The target is 5'-deoxynucleotidase from the Terrabacteria group.

Target sequence: MAQPHSQRQDQQHAQQTRTQQQHAQQQHARQQSTFLAIVSRMKYINRWALMRNSREENLSEHSLDVALIAHVLATLACVRYGRTLDANRAAVIALLHDSSEIITGDMPTPVKYANGRIHDAYKDVEALAEESLINTLPEDLRAVYADLYQAQEPSEDELYLRRLVKAADKISALIKCIEEAQAGNAEFACAQQTCQACVDALASELPEVADFVAEFLPPYGSTLDELLSR

Starting binder sequence: HDDDSFDDLFKRAEKLLKDAVENVPDEGGVTPDELEAFVSQFIKNFKITKDIIPFSDDLIEKMIELFAALLEVLLERADDDDDDD

The two are predicted to dock like this:
Amino acid sequence: MAQPHSQRQDQQHAQQTRTQQQHAQQQHARQQSTFLAIVSRMKYINRWALMRNSREENLSEHSLDVALIAHVLATLACVRYGRTLDANRAAVIALLHDSSEIITGDMPTPVKYANGRIHDAYKDVEALAEESLINTLPEDLRAVYADLYQAQEPSEDELYLRRLVKAADKISALIKCIEEAQAGNAEFACAQQTCQACVDALASELPEVADFVAEFLPPYGSTLDELLSR
Amino acid sequence: HDDDSFDDLFKRAEKLLKDAVENVPDEGGVTPDELEAFVSQFIKNFKITKDIIPFSDDLIEKMIELFAALLEVLLERADDDDDDD
Repeated sequence: MAQPHSQRQDQQHAQQTRTQQQHAQQQHARQQSTFLAIVSRMKYINRWALMRNSREENLSEHSLDVALIAHVLATLACVRYGRTLDANRAAVIALLHDSSEIITGDMPTPVKYANGRIHDAYKDVEALAEESLINTLPEDLRAVYADLYQAQEPSEDELYLRRLVKAADKISALIKCIEEAQAGNAEFACAQQTCQACVDALASELPEVADFVAEFLPPYGSTLDELLSR
Repeated sequence: HDDDSFDDLFKRAEKLLKDAVENVPDEGGVTPDELEAFVSQFIKNFKITKDIIPFSDDLIEKMIELFAALLEVLLERADDDDDDD
């Protein structure tokens, strides 16, 4: 209670005048949100930054590829395995899943899992960064996007859907390694072995992944001439 | 107030990390170069985004906690090499 009364009264009068002017301006002007403009900056975040890349992969390209794969996995779950999942939701979750990396950059997997303190701190930073992005939305849209970033009290179907999105992310990493190997780049050979082991384990747990590996994965790395001759 | 203080803190942490990386051998799945590259990328992205996204105090505190954990890994590796001599 140590604030001088005259400064406090001047601040209160200024705040009231500013609030009245802000209300009048809001009635006559459309509010703007920077959310999508900020998310669009994913194109400036390069993945695999420590590797010698034949072609750089940015975060927007990665997110698009994961969304396409996640949609196929969720569709396979519904069509072949009788699940009741929203494949379009899986694609949208995938489009946004790395958007907090605009703030943090892409943390290499070995760094992320170096120890429990790093992993837990990173997960906290990730969640808070997502919250900061959500807060750039108009308030009436925030709950919809918060649910896409992280579902509150997820059902078993929601957990399965998000497991398929995570599987799509690992499959996309394997595809990157395959494409680099096809470009003659040995830099990704160890990463390919690690990614292949992860995808093989997922295929043993998830029949949708096994189907994807058998039916969709082999043409990756084909040349344009090979695709045209099919 | 806190934006200028965090720029100074991150610059000091980045310098300490680079100095520590020069004295730590490569070991197991995390190399000193990987840690330096991530810290540098993180600082760059922070500088760009702090002026367009309002960061909460909780986010800033967790970013500092993450840097502390990363630095601890490098310091532990440097101490192990000294003991082997």

All structures and effects described here come from a structural model, so they are plausible predictions that no experiment has checked.

## Candidate 1: E72D

E72D is predicted to be harmless. The glutamate in the binder's third helix forms a salt bridge with target R117, and aspartate keeps it despite being one carbon shorter. With nothing to separate the two, the starting design remains the parent, the design on which the next mutation is made.

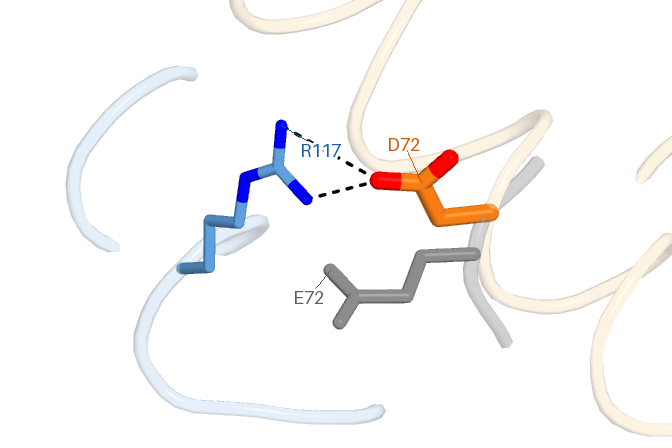
E72D beside target R117, with the old side chain in gray, the new one in orange and target residues in blue. Here and below, any dashes link polar atoms that lie close in one sampled model; the text follows the consensus of the predictions, so the two can differ.

## Candidate 2: I53A

Predicted affinity decreases sharply with I53A. From a binder loop, isoleucine packs against target I38, I103 and S132, whereas alanine only grazes target I38 and T136. A lone methyl group probably leaves this largely hydrophobic patch unfilled. The parent keeps I53.

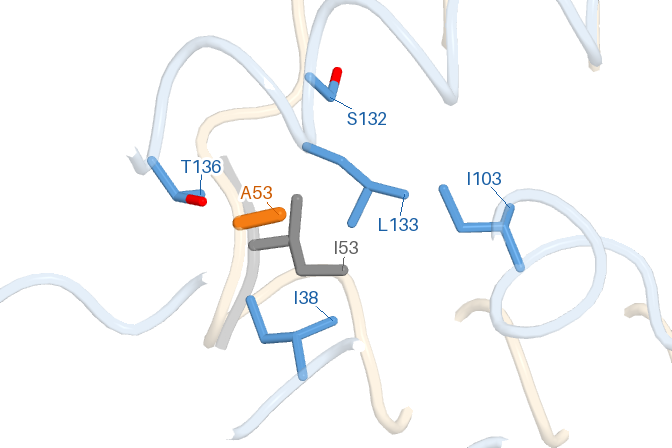
I53A with target I38, I103, S132, L133 and T136.

## Candidate 3: I48V

I48V leaves predicted affinity about level. Both side chains, on the binder's second helix, make only glancing contact with target R41, so trimming a carbon seems to cost little. The mutation is not carried forward.

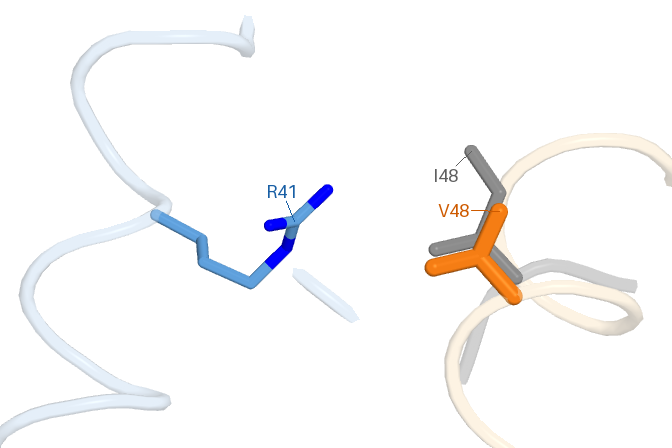
I48V near target R41.

## Candidate 4: L59N

L59N is expected to hurt badly. Leucine in the binder's third helix lies against target V125, L128 and A129, and with asparagine the model cannot place the binder reliably. A polar amide likely suits this surface poorly, since it would give up water without finding hydrogen-bond partners among those side chains. L59 stays.

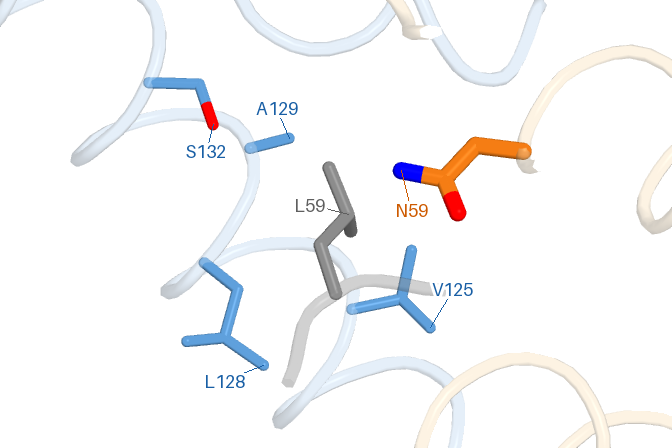
L59N laid onto the parent's pose, with target V125, L128, A129 and S132.

## Candidate 5: V73W

V73W is predicted to be helpful. Valine in the third helix hardly reaches target N115 and I118, while tryptophan rests on target V111, A114 and I118. Binder F38 also gains contact with target V111, and binder F46 with target I103. The broad indole ring plausibly covers nonpolar surface that valine leaves open. This candidate becomes the parent.

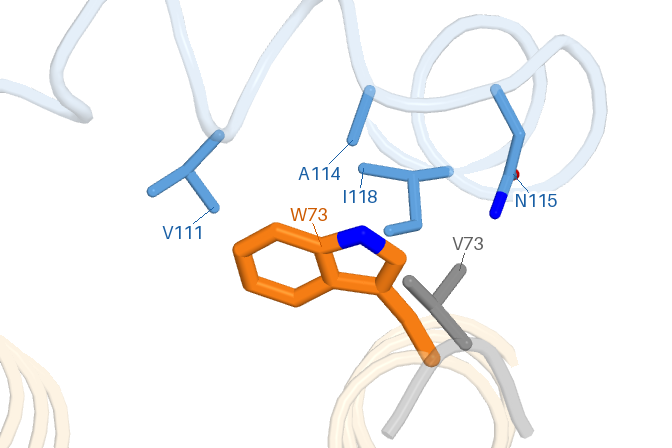
V73W with target V111, A114, N115 and I118.

## Candidate 6: E34R

With E34R, predicted affinity increases. This second-helix position packs against target L50 before and after the charge reversal, and elsewhere binder F46 picks up target T104. These contacts do not clearly explain the gain, though arginine's longer reach and positive charge may contribute. The parent now carries E34R + V73W.

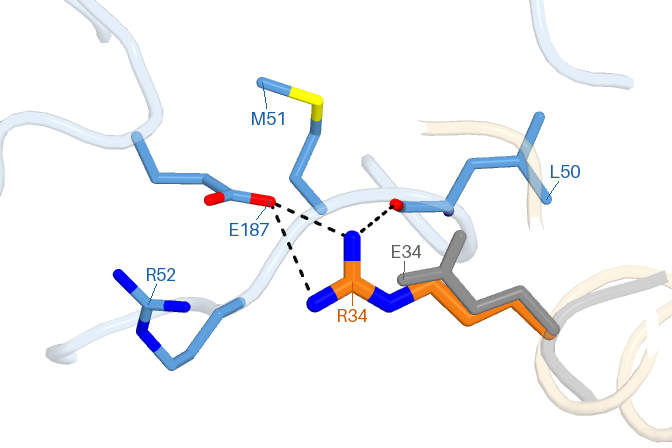
E34R with target L50, M51, R52 and E187.

## Candidate 7: D79E

D79E is expected neither to help nor to hurt. Neither acid holds a lasting contact with the target from this spot in the third helix, so an extra methylene has little to act on. The parent is unchanged.

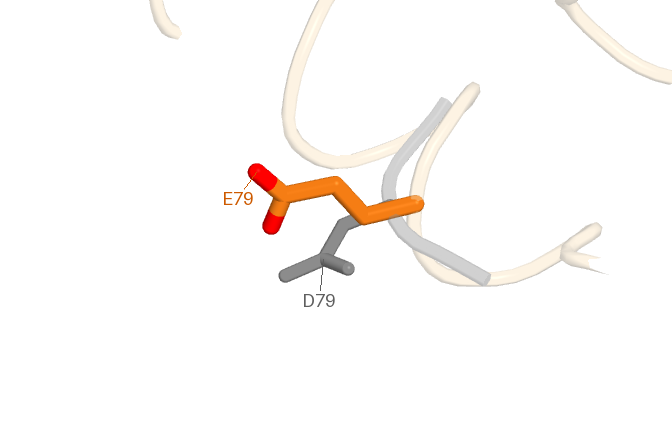
D79E, with no target residue close enough to be drawn.

## Candidate 8: F38K

F38K is far inferior by the score. The phenylalanine in the binder's second helix packs against target M107, P108 and V111. Lysine meets target A49 and D106 instead, and binder R34 loses its contact with target L50. A charged, flexible chain appears to be a poor substitute for a ring on this nonpolar patch, and F38 is retained.

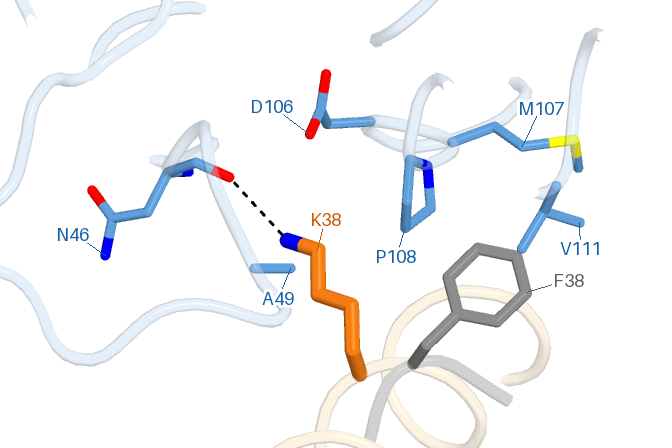
F38K with target N46, A49, D106, M107, P108 and V111.

## Candidate 9: F42P

F42P is predicted to be very harmful. In the parent, this phenylalanine rests on target M107; proline only brushes target I103, T104 and M107. Nearby contacts shift too: binder F38 gains target L50, binder Q41 gains target G105, and binder F46 loses target T104. Proline lacks the backbone NH needed within a helix, so it may distort the second helix. It is discarded.

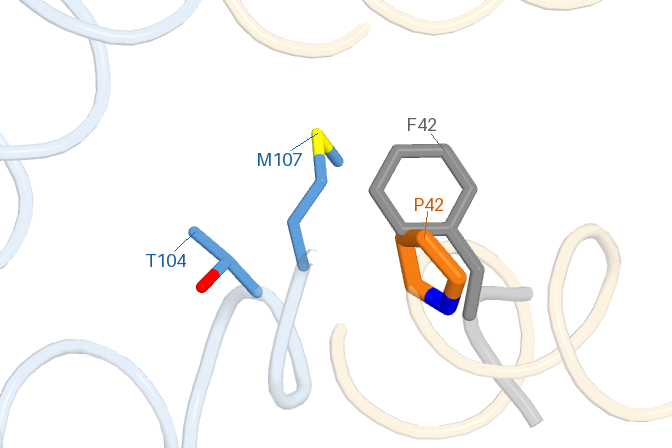
F42P with target T104 and M107.

## Candidate 10: L70K

L70K brings a large decrease in predicted affinity. Leucine in the third helix sits against target M107 and I118, and the lysine variant yields no dependable binding arrangement. The likely cause is the cost of putting a charge between hydrophobic side chains. The parent keeps its leucine.

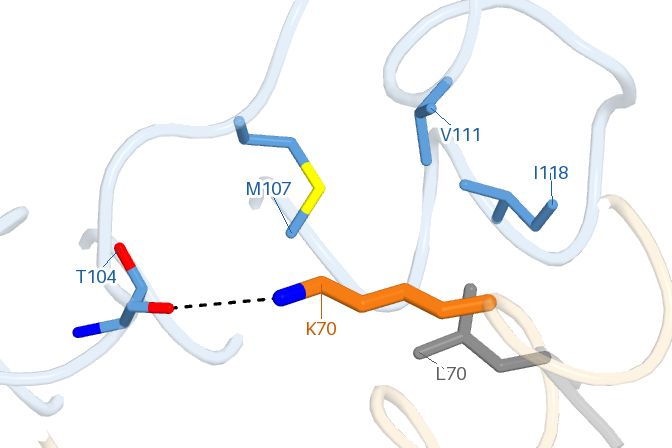
L70K with target T104, M107, V111 and I118.

## Candidate 11: F38E

F38E is expected to hurt, though less severely than F38K. Of the ring's partners on the target, M107, P108 and V111, glutamate keeps only P108. Since both charges fare worse here, the loss of nonpolar packing is a better explanation than the sign of the charge. F38 again stays.

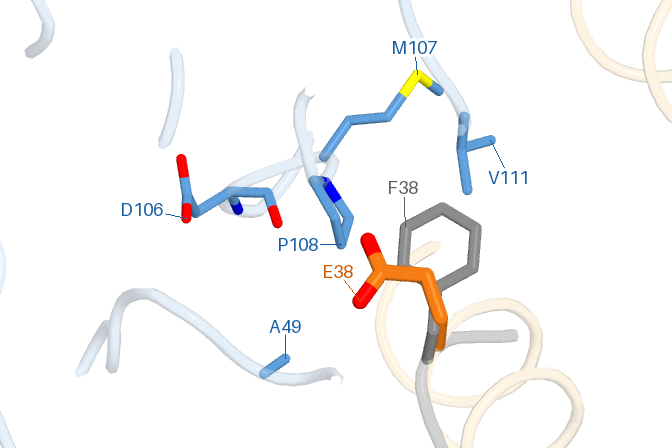
F38E with target A49, D106, M107, P108 and V111.

## Candidate 12: T49L

T49L is predicted to be strongly harmful. Threonine and leucine both pack against target I102 and I103 from the second helix, but with leucine, binder F46 loses target I103 and T104. The bulkier side chain may crowd its neighbor off the target, so added hydrophobicity is no guarantee of a better fit. T49 is kept.

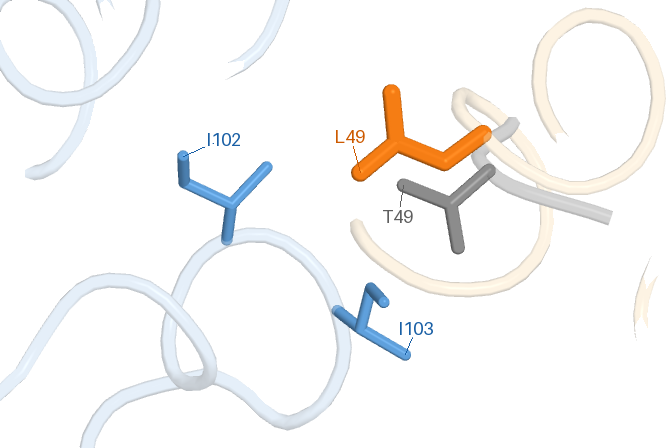
T49L with target I102 and I103.

## Candidate 13: I52V

By the score, I52V is about equal to the parent. There, this second-helix isoleucine only skims target I38 and R41, while valine settles against target I38. The closer contact brings no clear benefit, and the mutation is left behind.

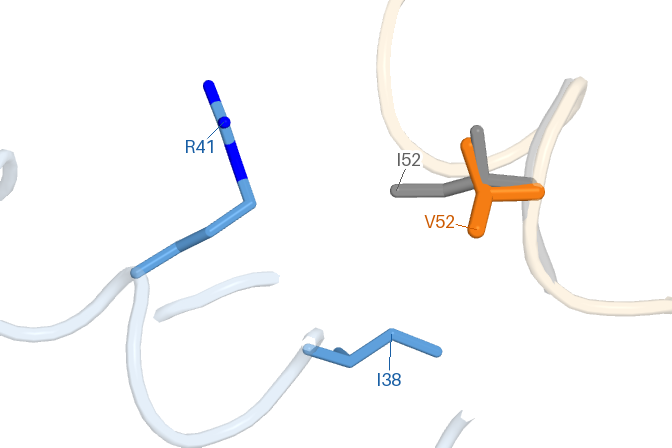
I52V with target I38 and R41.

## Candidate 14: I52W

I52W is predicted to be harmless. Tryptophan replaces the light contacts with target I38 and R41 by packing against R41. That both a smaller and a much larger side chain are tolerated suggests a roomy position at the edge of the interface. The parent retains isoleucine.

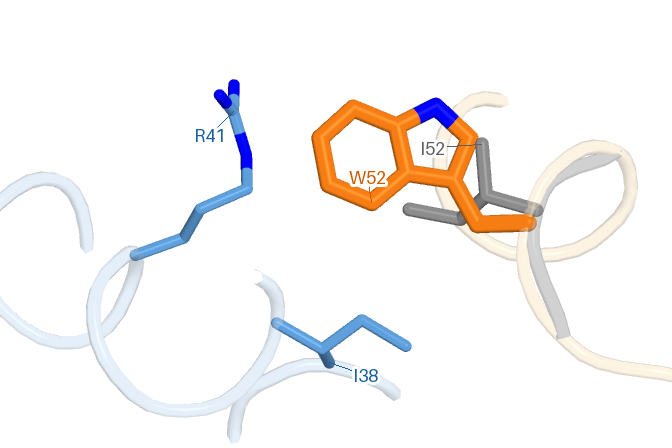
I52W with target I38 and R41.

## Candidate 15: A69I

Predicted affinity hardly moves with A69I. Alanine in the third helix already packs against target R117 and I118, and isoleucine meets the same partners. There seems to be room for the extra bulk but no reward for it, so A69 remains.

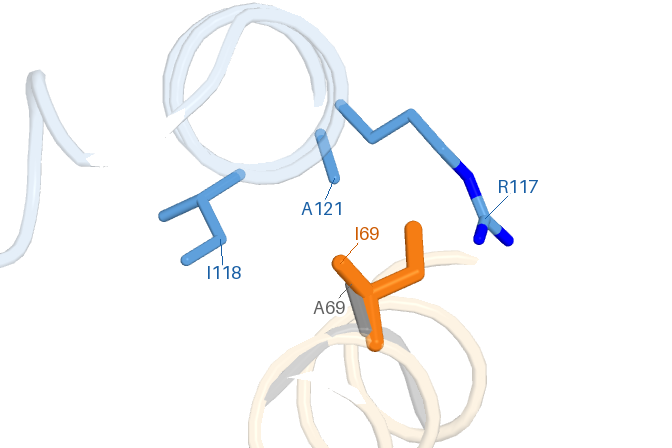
A69I with target R117, I118 and A121.

## Candidate 16: K62R

K62R is expected to make little difference. Like lysine, arginine at this third-helix position packs against target D124 and L128 and forms a salt bridge with D124. A further salt bridge appears between binder E65 and target R117, without a clear payoff. The parent is unchanged.

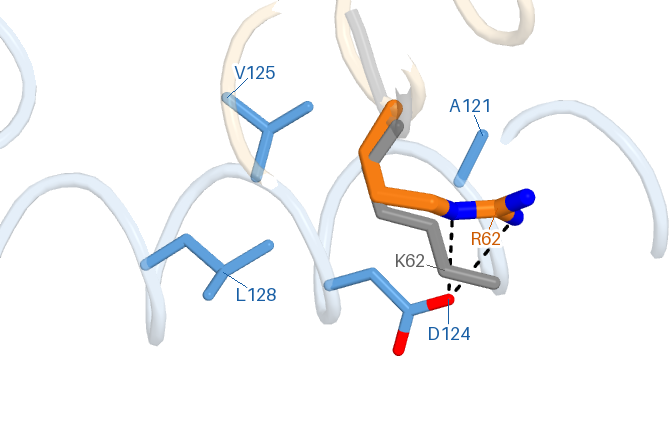
K62R with target A121, D124, V125 and L128.

## Candidate 17: W73K

W73K is expected to hurt greatly. Tryptophan's packing on target V111, A114 and I118 gives way to faint contact with target N115 and I118, and binder F46 loses target T104. Lysine reaches the surface as poorly as the original valine and adds a charge, which supports the idea that broad nonpolar coverage matters here. W73 stays.

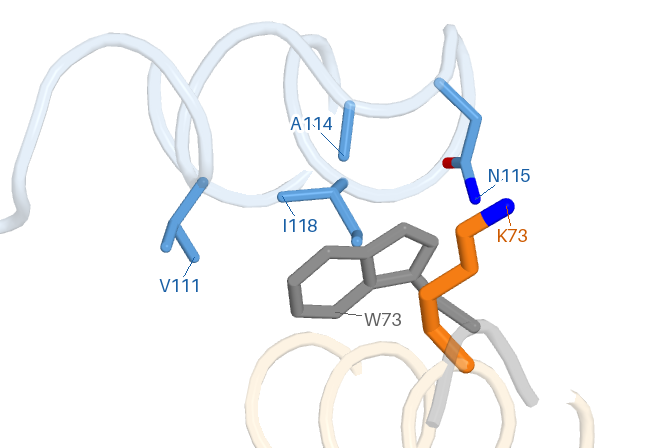
W73K with target V111, A114, N115 and I118.

## Candidate 18: F42M

F42M is superior by the score. Phenylalanine packs against target M107, whereas methionine only lightly touches target I103, T104 and M107, so direct contacts do not account for the gain. Proline makes similarly light contacts, but methionine suits a helix, and its flexibility may let neighboring residues settle. The mutation is kept.

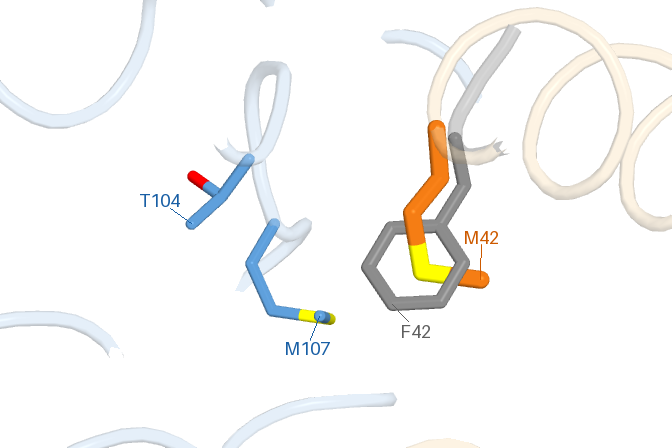
F42M with target T104 and M107.

## The resulting design

The best design is E34R + F42M + V73W. It is far superior to the start by the score, and its interface is modelled with confidence.

Final binder sequence: HDDDSFDDLFKRAEKLLKDAVENVPDEGGVTPDRLEAFVSQMIKNFKITKDIIPFSDDLIEKMIELFAALLEWLLERADDDDDDD

In this model, binder R34 packs against target L50, M51 and R52, hydrogen-bonds to the L50 backbone and forms a salt bridge with target E187. Binder F46 packs against target I103, T104 and V125, and its backbone hydrogen-bonds to that of I103.

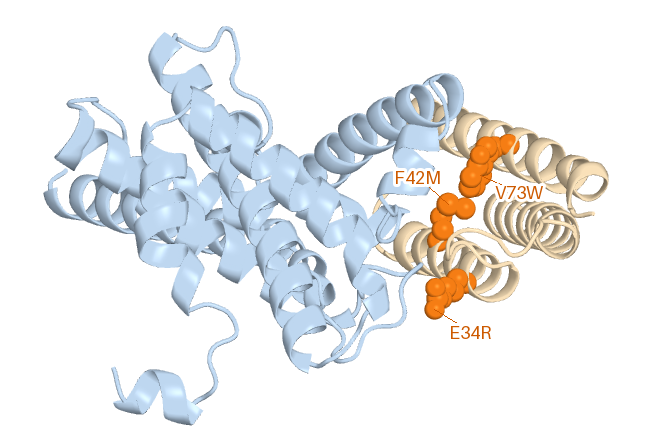
The final complex, with the target in pale blue, the binder in pale orange and the side chains that differ from the start as orange spheres.

## What this target wants from a binder

The predictions favor a hydrophobic face built from the binder's second and third helices and the loop between them. It is carried by F38 on target M107, P108 and V111; I53 on target I38, I103 and S132; L59 on target V125 and L128; L70 on target I118; and a large aromatic, W73, on target V111, A114 and I118. Binder F46 and L66 also pack broadly, although neither is tested by mutation.

Fit appears to matter alongside hydrophobicity: the model prefers threonine to leucine at binder position 49, and methionine to phenylalanine at 42. Among charged residues, it favors arginine over glutamate at binder position 34, and accepts either base at 62 facing target D124 and either acid at 72 facing target R117. Binder positions 48, 52, 69 and 79 tolerate the substitutions tried.

The predictions argue against charges at binder positions 38, 70 and 73, a polar side chain at 59, truncation at 53, extra bulk at 49 and proline at 42.